# Antibody Fv variants against the KH-like domain of Acinetobacter baumannii GTPase Der

Target sequence: LKVSPAKLTQILNDATDQHQPPTVQGRRIKMRYAHMGGQNPPTIVIHGNKVDKTPADYRRYLENVFRKVYKLEGTPVKIEFKTSE

Starting Fv, numbered sequentially along each chain: VH: EVQLVQSGAEVKKPGASVKVSCKASGYTFTDYRMHWVRQAPGQGLEWIGGIYPDDGNTIYRRKFQGRVTMTADTSTSTVYMELSSLRSEDTAVYYCARGEYGGSPYWGQGTLVTVSS VL: DVQVTQSPSSLSASVGDRVTITCRSSQSFSTTIGIDSLSWYLHKPGKAPQLLIYEADTRASGVPDRFSGSGSGTDFTLTISSLQPEDFATYYCMQYLKNRITFGQGTKVEIK

Here is the predicted structure of the unmutated complex.
Amino acid sequence: LKVSPAKLTQILNDATDQHQPPTVQGRRIKMRYAHMGGQNPPTIVIHGNKVDKTPADYRRYLENVFRKVYKLEGTPVKIEFKTSE
Amino acid sequence: EVQLVQSGAEVKKPGASVKVSCKASGYTFTDYRMHWVRQAPGQGLEWIGGIYPDDGNTIYRRKFQGRVTMTADTSTSTVYMELSSLRSEDTAVYYCARGEYGGSPYWGQGTLVTVSS
Amino acid sequence: DVQVTQSPSSLSASVGDRVTITCRSSQSFSTTIGIDSLSWYLHKPGKAPQLLIYEADTRASGVPDRFSGSGSGTDFTLTISSLQPEDFATYYCMQYLKNRITFGQGTKVEIK
């Protein structure tokens, strides 16, 4: 599965608009953009502020979003977070 | 096994405050929000608010803003809901429920709070 | 503020009947991701609410297949294909949107 960064980021923005990420240490987790990382399993890399602190329930929410949008039922989807400087 | 165990029934006078506890076990406490929901006699379920235990972030239903305070103690895996300036219409069974984006499968047993003269 | 309206507010039915309960929200879920965080609960006096359906159409673990959910966007339906004695209860839909929860007013299902 190959999906453009623009499309992945659009899906991410809609997901975070539907449910905002929680705050961590008084600051909101800000998810800025996404791109594909790898294929075995399909891996989506999300960049932003404090994203490495994303709680497990929110990570599962995002995994469900991408799995459902790209019809990957029964396929593990991996989310990797990279915190911006 | 996920369990949410709430504190016992309370009887309060109007104007007082009540603090209900919800002790969680069987999962990583800081990974999930906890919501509080109540049901007054003859009424439906009503969401009061929720707390994320990791950082104490809260969202309250506007109706309760200013009267409710939710806190979490990560050392005991316990969430608290305190409701102040009690009125007779605050008489209800109060539930904690573990928040999930797909629905809330785990609920506490409920705590009856009675507000009477 | 999101408003969630259930219909009907109550109904009388017999064991074996097909029961349909509807839920309408004033605010739609996102059209792009297609995930509707709308769930259905069964509630009996003296017991905690029981999750029946989540994400509009998915049965929770251990829920009998006579319960089904459908709908999207703003309009949702819970169907009980053949009512059983244990199904007499009050049913609630619940919308979880923008980190806030809104319950419908409830539908009481009574034995005829």

All structures and binding outcomes here were computed predictions, not measurements.

## 1. VH 52, VL 30 and 98

Mutating Y to L at VH position 52, S to L at VL position 30 and K to Y at VL position 98 was predicted to be strongly deleterious. Originally, VH Y52 lay against target P22 and P55, VL S30 hydrogen-bonded to target Q18, and VL K98 to target D17 and Q18. The variant could not be placed reliably, leaving its contacts unknown.

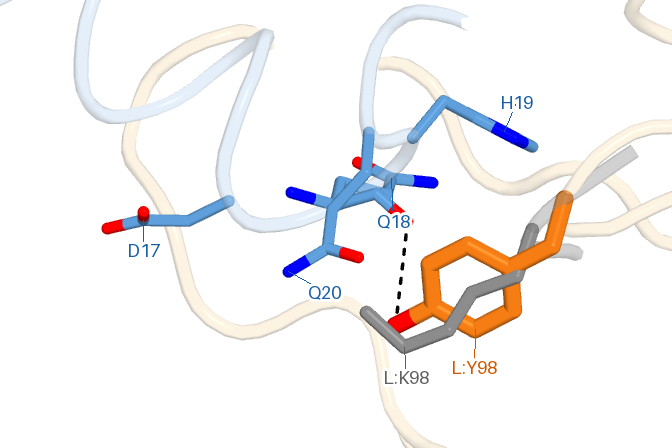
K (gray) to Y (orange) at VL position 98, with target D17 to Q20 in blue. Only one of the repeated predictions is pictured each time, with dashes for its possible hydrogen bonds; the discussion ignores those that don't recur across predictions.

## 2. VH 55 and 100, VL 37

D to I at VH position 55, E to D at VH position 100 and S to D at VL position 37 gave a far better predicted binder, which became the template for further mutations. VH 55 traded hydrogen bonds to target T23 and V24 for packing against target P22 and P55, whose nonpolar rings plausibly suited isoleucine. Neither new aspartate made steady contact, though either could have helped indirectly.

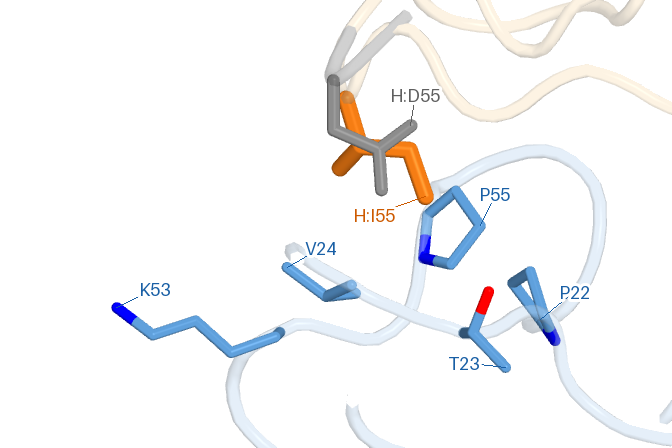
D to I at VH position 55, with target P22, T23, V24 and P55.

## 3. VH 55 and 102, VL 32

Together, I to D at VH position 55, G to S at VH position 102 and T to S at VL position 32 were predicted to be deleterious. The new residues hydrogen-bonded to target T23 and G26, N64, and D14, respectively. These bonds apparently did not repay the isoleucine's lost proline packing.

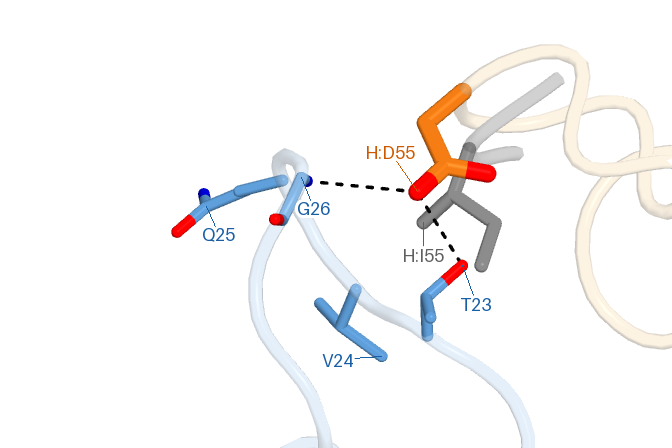
I to D at VH position 55, with target T23 to G26.

## 4. VH 54, VL 33 and 96

The variant with D to E at VH position 54, I to F at VL position 33 and Y to N at VL position 96 was a much poorer predicted binder. VL 33 left target D14, Q18 and V65 for K7 and I11, suggesting that the ring did not fit the isoleucine's niche. VH E54 and VL N96 still touched target P55 and H19, respectively.

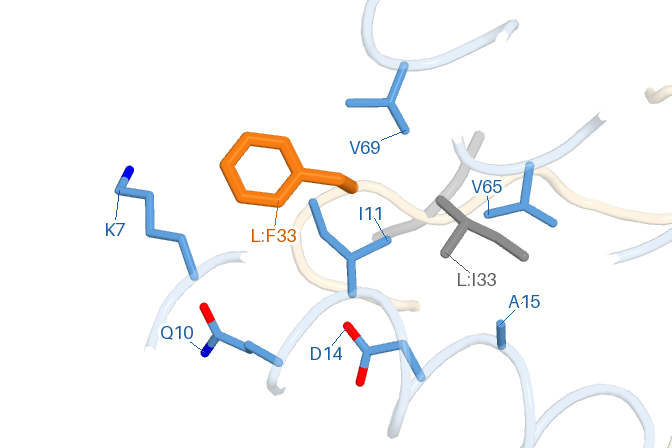
I to F at VL position 33, with target K7, I11, D14, V65 and V69.

## 5. VH 31, VL 29

D to H at VH position 31 with F to I at VL position 29 was predicted to be deleterious. VH 31 stayed against target A56 but lost its backbone hydrogen bond to target D57. VL 29 only grazed target Q18 either way, yet VL S30 and I33 lost their contacts with that glutamine, perhaps through a loop shift.

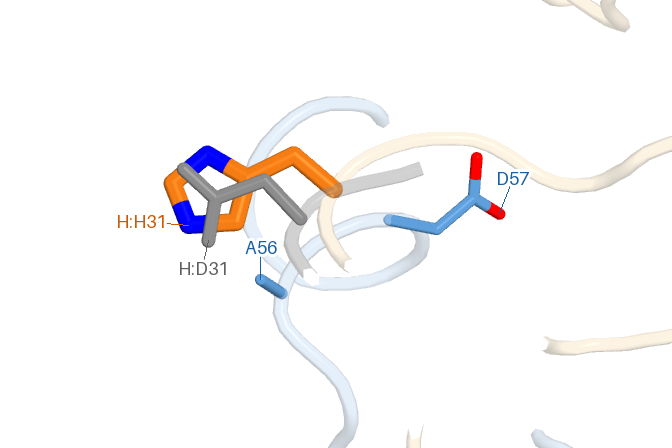
D to H at VH position 31, with target A56 and D57.

## 6. VH 55 and 57

Changing I to D at VH position 55 and N to D at VH position 57 produced a poorer predicted binder. VH D55 gave up packing on target P22 and P55. VH D57 still hydrogen-bonded to target T23 but lost its hold on that residue's backbone and on target P22. Carboxylates probably matched the prolines poorly.

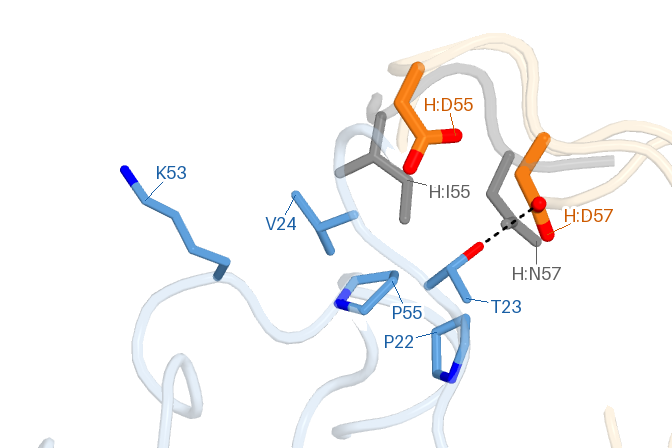
I to D at VH position 55 and N to D at 57, with target P22, T23 and P55.

## 7. VH 101, VL 96

For Y to N at VH position 101 and Y to L at VL position 96, the predicted effect was deleterious. VH Y101 had spanned target H19, D57 and Y61, whereas asparagine reached target R60 and Y61. VL L96 kept contact with target H19, making the missing VH ring the likelier cause.

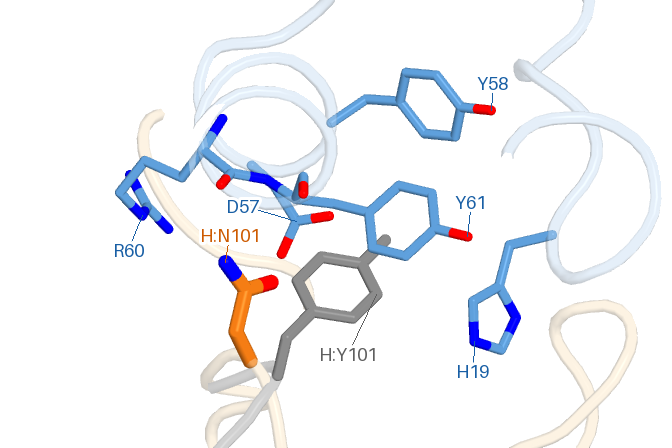
Y to N at VH position 101, with target H19, D57, R60 and Y61.

## 8. VH 99, VL 33 and 98

G to Y at VH position 99, I to E at VL position 33 and K to N at VL position 98 were predicted to be severely deleterious. No dependable binding arrangement emerged. A charge where VL I33 had met target V65 and V69 could have been costly, as could bulk in place of glycine.

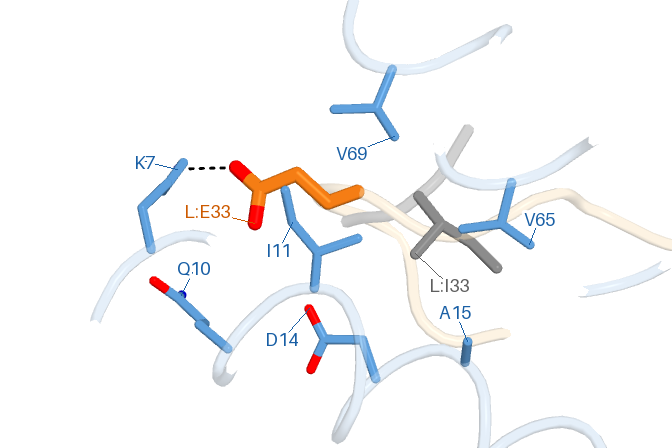
I to E at VL position 33, with target D14, V65 and V69.

## 9. VH 33 and 52, VL 99

Combining R to V at VH position 33, Y to W at VH position 52 and N to H at VL position 99 was predicted to be neutral, and the template stayed. VH V33 replaced a salt bridge to target D57 with packing. VH W52 still covered target P22, P55 and D57, and VL H99 kept the hydrogen bonds to target H19 and Q20, which may explain the tolerance.

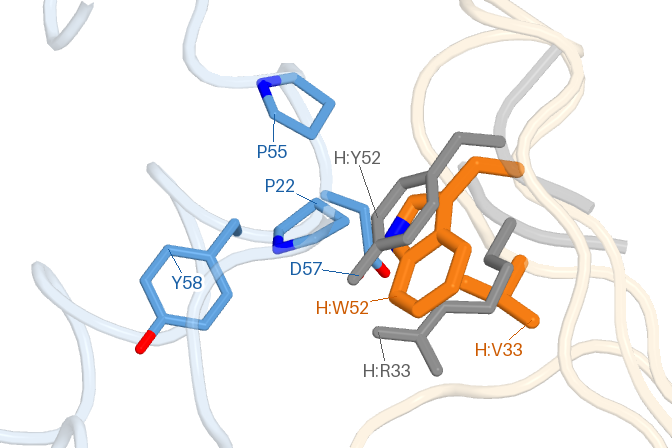
Y to W at VH position 52 and R to V at 33, with target P22, P55 and D57.

## 10. VH 32, VL 34 and 98

With Y to R at VH position 32, G to Q at VL position 34 and K to Q at VL position 98, the variant was probably a poorer predicted binder. VH R32 put a potentially repulsive positive charge beside target R60, where tyrosine had packed. VL Q98 kept the bonds to the target backbone but lost the salt bridge to target D17. VL Q34 found no lasting partner.

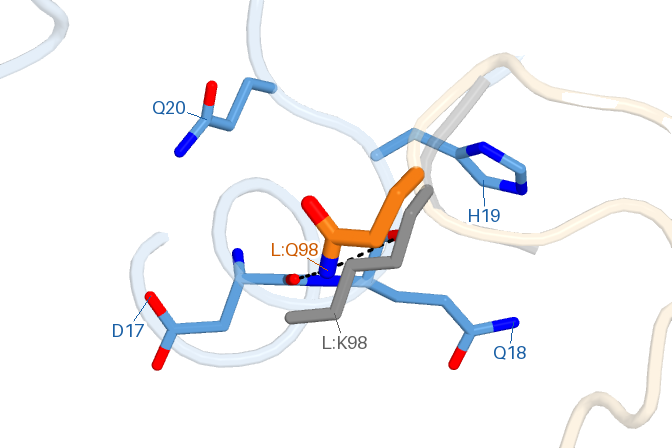
K to Q at VL position 98, with target D17 to Q20.

## 11. VL 30 and 34

S to L at VL position 30 and G to Y at VL position 34 were predicted to be deleterious. The leucine added packing on target D14 and the tyrosine on target V69, so the new contacts did not explain the result. The loop may have needed glycine's flexibility.

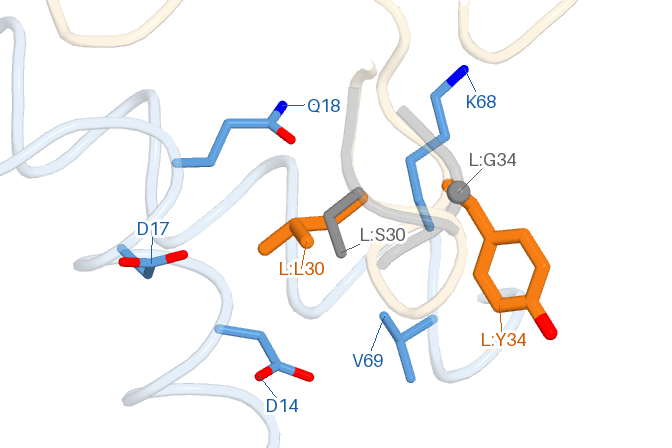
S to L at VL position 30 and G to Y at 34, with target D14, Q18 and V69.

## 12. VH 57 and 101

Mutating N to Y at VH position 57 and Y to K at VH position 101 made a poorer predicted binder. VH Y57 rested on target P22 and T23 without the asparagine's hydrogen bonds. VH K101 retained none of the ring's contacts with target H19, D57 and Y61. Either loss could have mattered.

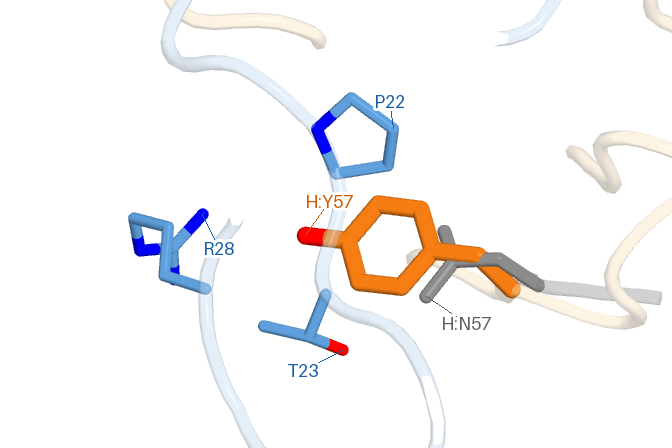
N to Y at VH position 57, with target P22, T23 and R28.

## 13. VL 32, 35 and 98

In VL, T to F at position 32, I to K at position 35 and K to T at position 98 were predicted to be strongly deleterious. VL I35 had packed against target N64, V65 and K68; lysine disengaged, possibly repelled by target K68. VL T98 lost the bonds to target D17, and VL 32 moved from target D14 to I11 and V69.

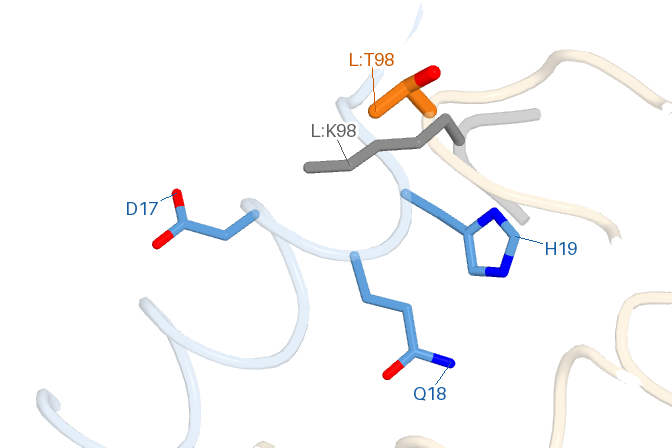
K to T at VL position 98, with target D17, Q18 and H19.

## 14. VH 55 and 57

I to M at VH position 55 and N to Q at VH position 57 were predicted to be neutral and were not kept. Methionine still covered target P22 and P55, and glutamine still hydrogen-bonded to target T23. Conserving the chemistry seemed to matter more than exact shape.

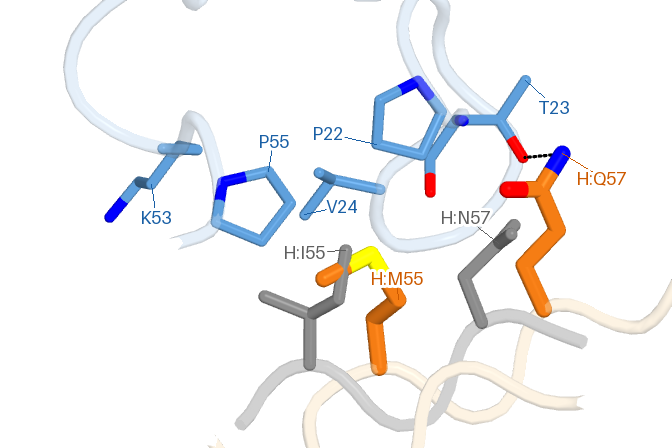
I to M at VH position 55 and N to Q at 57, with target P22, T23 and P55.

## 15. VH 32, VL 32

Y to S at VH position 32 and T to S at VL position 32 yielded a slightly better predicted binder, the new template. VH S32 gave up packing on target R60, while VL S32 exchanged packing on target D14 for a hydrogen bond. A hydroxyl suits a carboxylate, but the same bond appeared in the poorer variant 3, so any benefit was probably small.

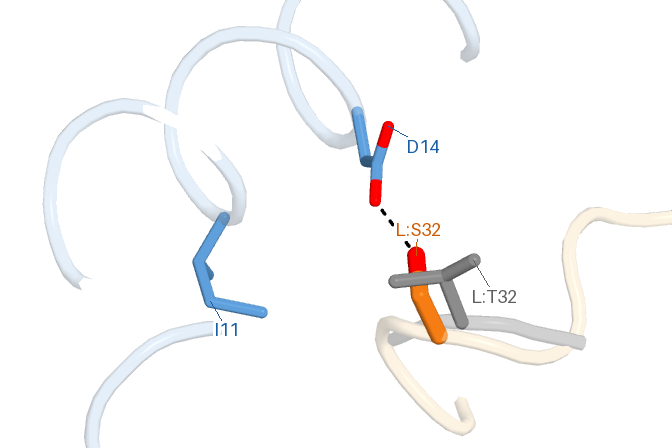
T to S at VL position 32, with target I11 and D14.

## 16. VH 31, VL 98

Pairing D to T at VH position 31 with K to G at VL position 98 was predicted to be deleterious. VH T31 preserved the contacts with target A56 and D57. VL G98 kept the backbone bond to target Q18 but lost the salt bridge and hydrogen bond to target D17, the more plausible cost.

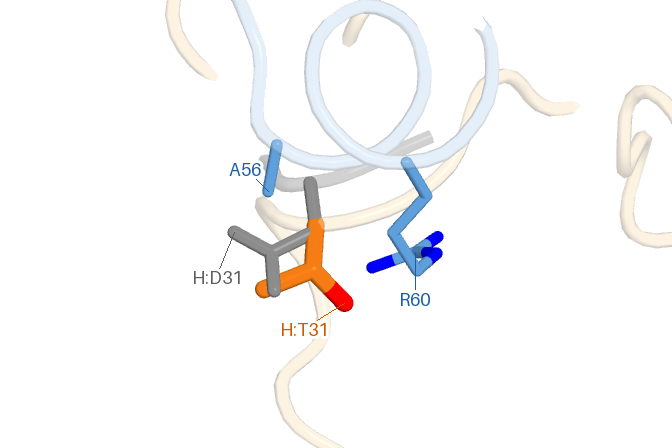
D to T at VH position 31, with target A56 and R60.

## 17. VH 52, VL 55

Y to Q at VH position 52 and E to D at VL position 55 were predicted to be beneficial, and both entered the template. VH Q52 left target P22 but kept its contacts with target P55 and D57. The shorter VL D55 lost the bonds to target N64 and K68. These losses did not explain the gain, which may have come from VH D31 and S32 hydrogen-bonding to target R60 and VH I55 regaining target P55.

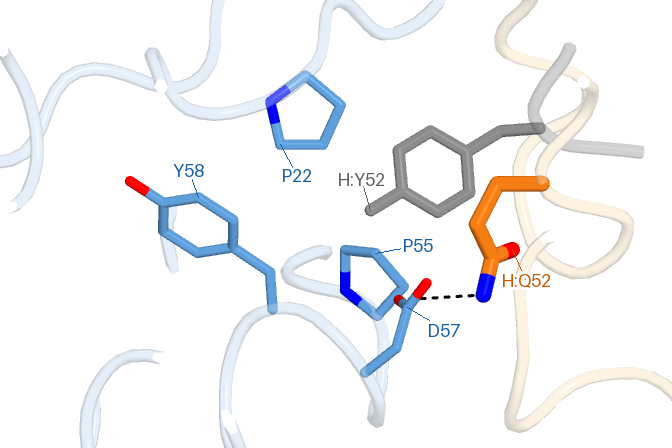
Y to Q at VH position 52, with target P22, P55, D57 and Y58.

## 18. VH 52 and 55

Reverting Q to Y at VH position 52 and I to D at VH position 55 gave a far poorer predicted binder. VH Y52 lost target D57, and VH D55 exchanged packing on target P22, V24 and P55 for a hydrogen bond to the backbone of target Q25. Aspartate again seemed ill suited to this nonpolar patch.

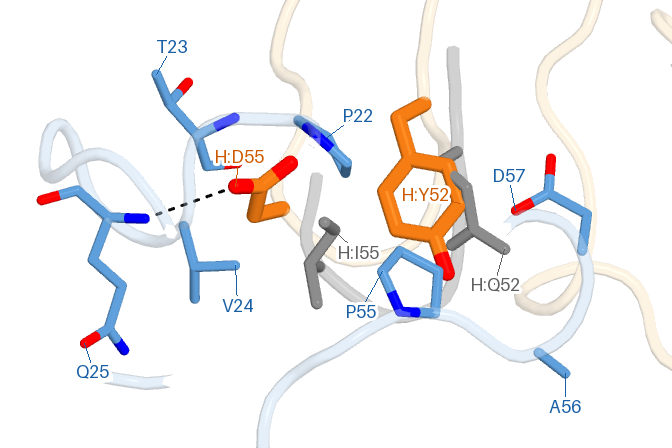
Q to Y at VH position 52 and I to D at 55, with target P22, V24, Q25, P55 and D57.

## The final design and what the predictions favored

Variant 17 was the best design, a far better predicted binder than the start. It carried VH S32, Q52, I55 and D100, and VL S32, D37 and D55.

Final sequence: VH: EVQLVQSGAEVKKPGASVKVSCKASGYTFTDSRMHWVRQAPGQGLEWIGGIQPDIGNTIYRRKFQGRVTMTADTSTSTVYMELSSLRSEDTAVYYCARGDYGGSPYWGQGTLVTVSS VL: DVQVTQSPSSLSASVGDRVTITCRSSQSFSTSIGIDDLSWYLHKPGKAPQLLIYDADTRASGVPDRFSGSGSGTDFTLTISSLQPEDFATYYCMQYLKNRITFGQGTKVEIK

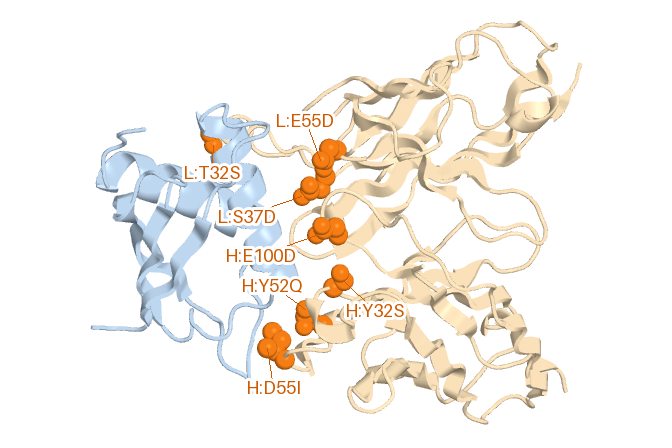
The final complex, with the target pale blue, the binder pale orange and the mutated side chains as orange spheres.

Because mutations always came in groups, the preferences at single positions were inferred. In VH, the predictions favored isoleucine or methionine at 55 against target P22 and P55, an amide at 57 bonding to target T23, and tyrosine at 101 across target H19, D57, Y58 and Y61. VH 52 accepted glutamine or a large aromatic residue against target P55 and D57, while VH D31, S32 and D100 supplied polar partners for target R60.

In VL, they favored isoleucines at 33 and 35 around target V65, a small hydroxyl side chain at 32 beside target D14, glycine at 34, and lysine at 98 beside target D17. VL 96 to 99 held target D17 to Q20 through packing and hydrogen bonds, largely involving backbone atoms.

The predictions disfavored variants with aspartate at VH 55, charge at VL 33 or 35, aromatic bulk at VL 32 to 34, or a replacement for VH Y101 or VL K98. New hydrogen bonds generally did not make up for lost nonpolar packing.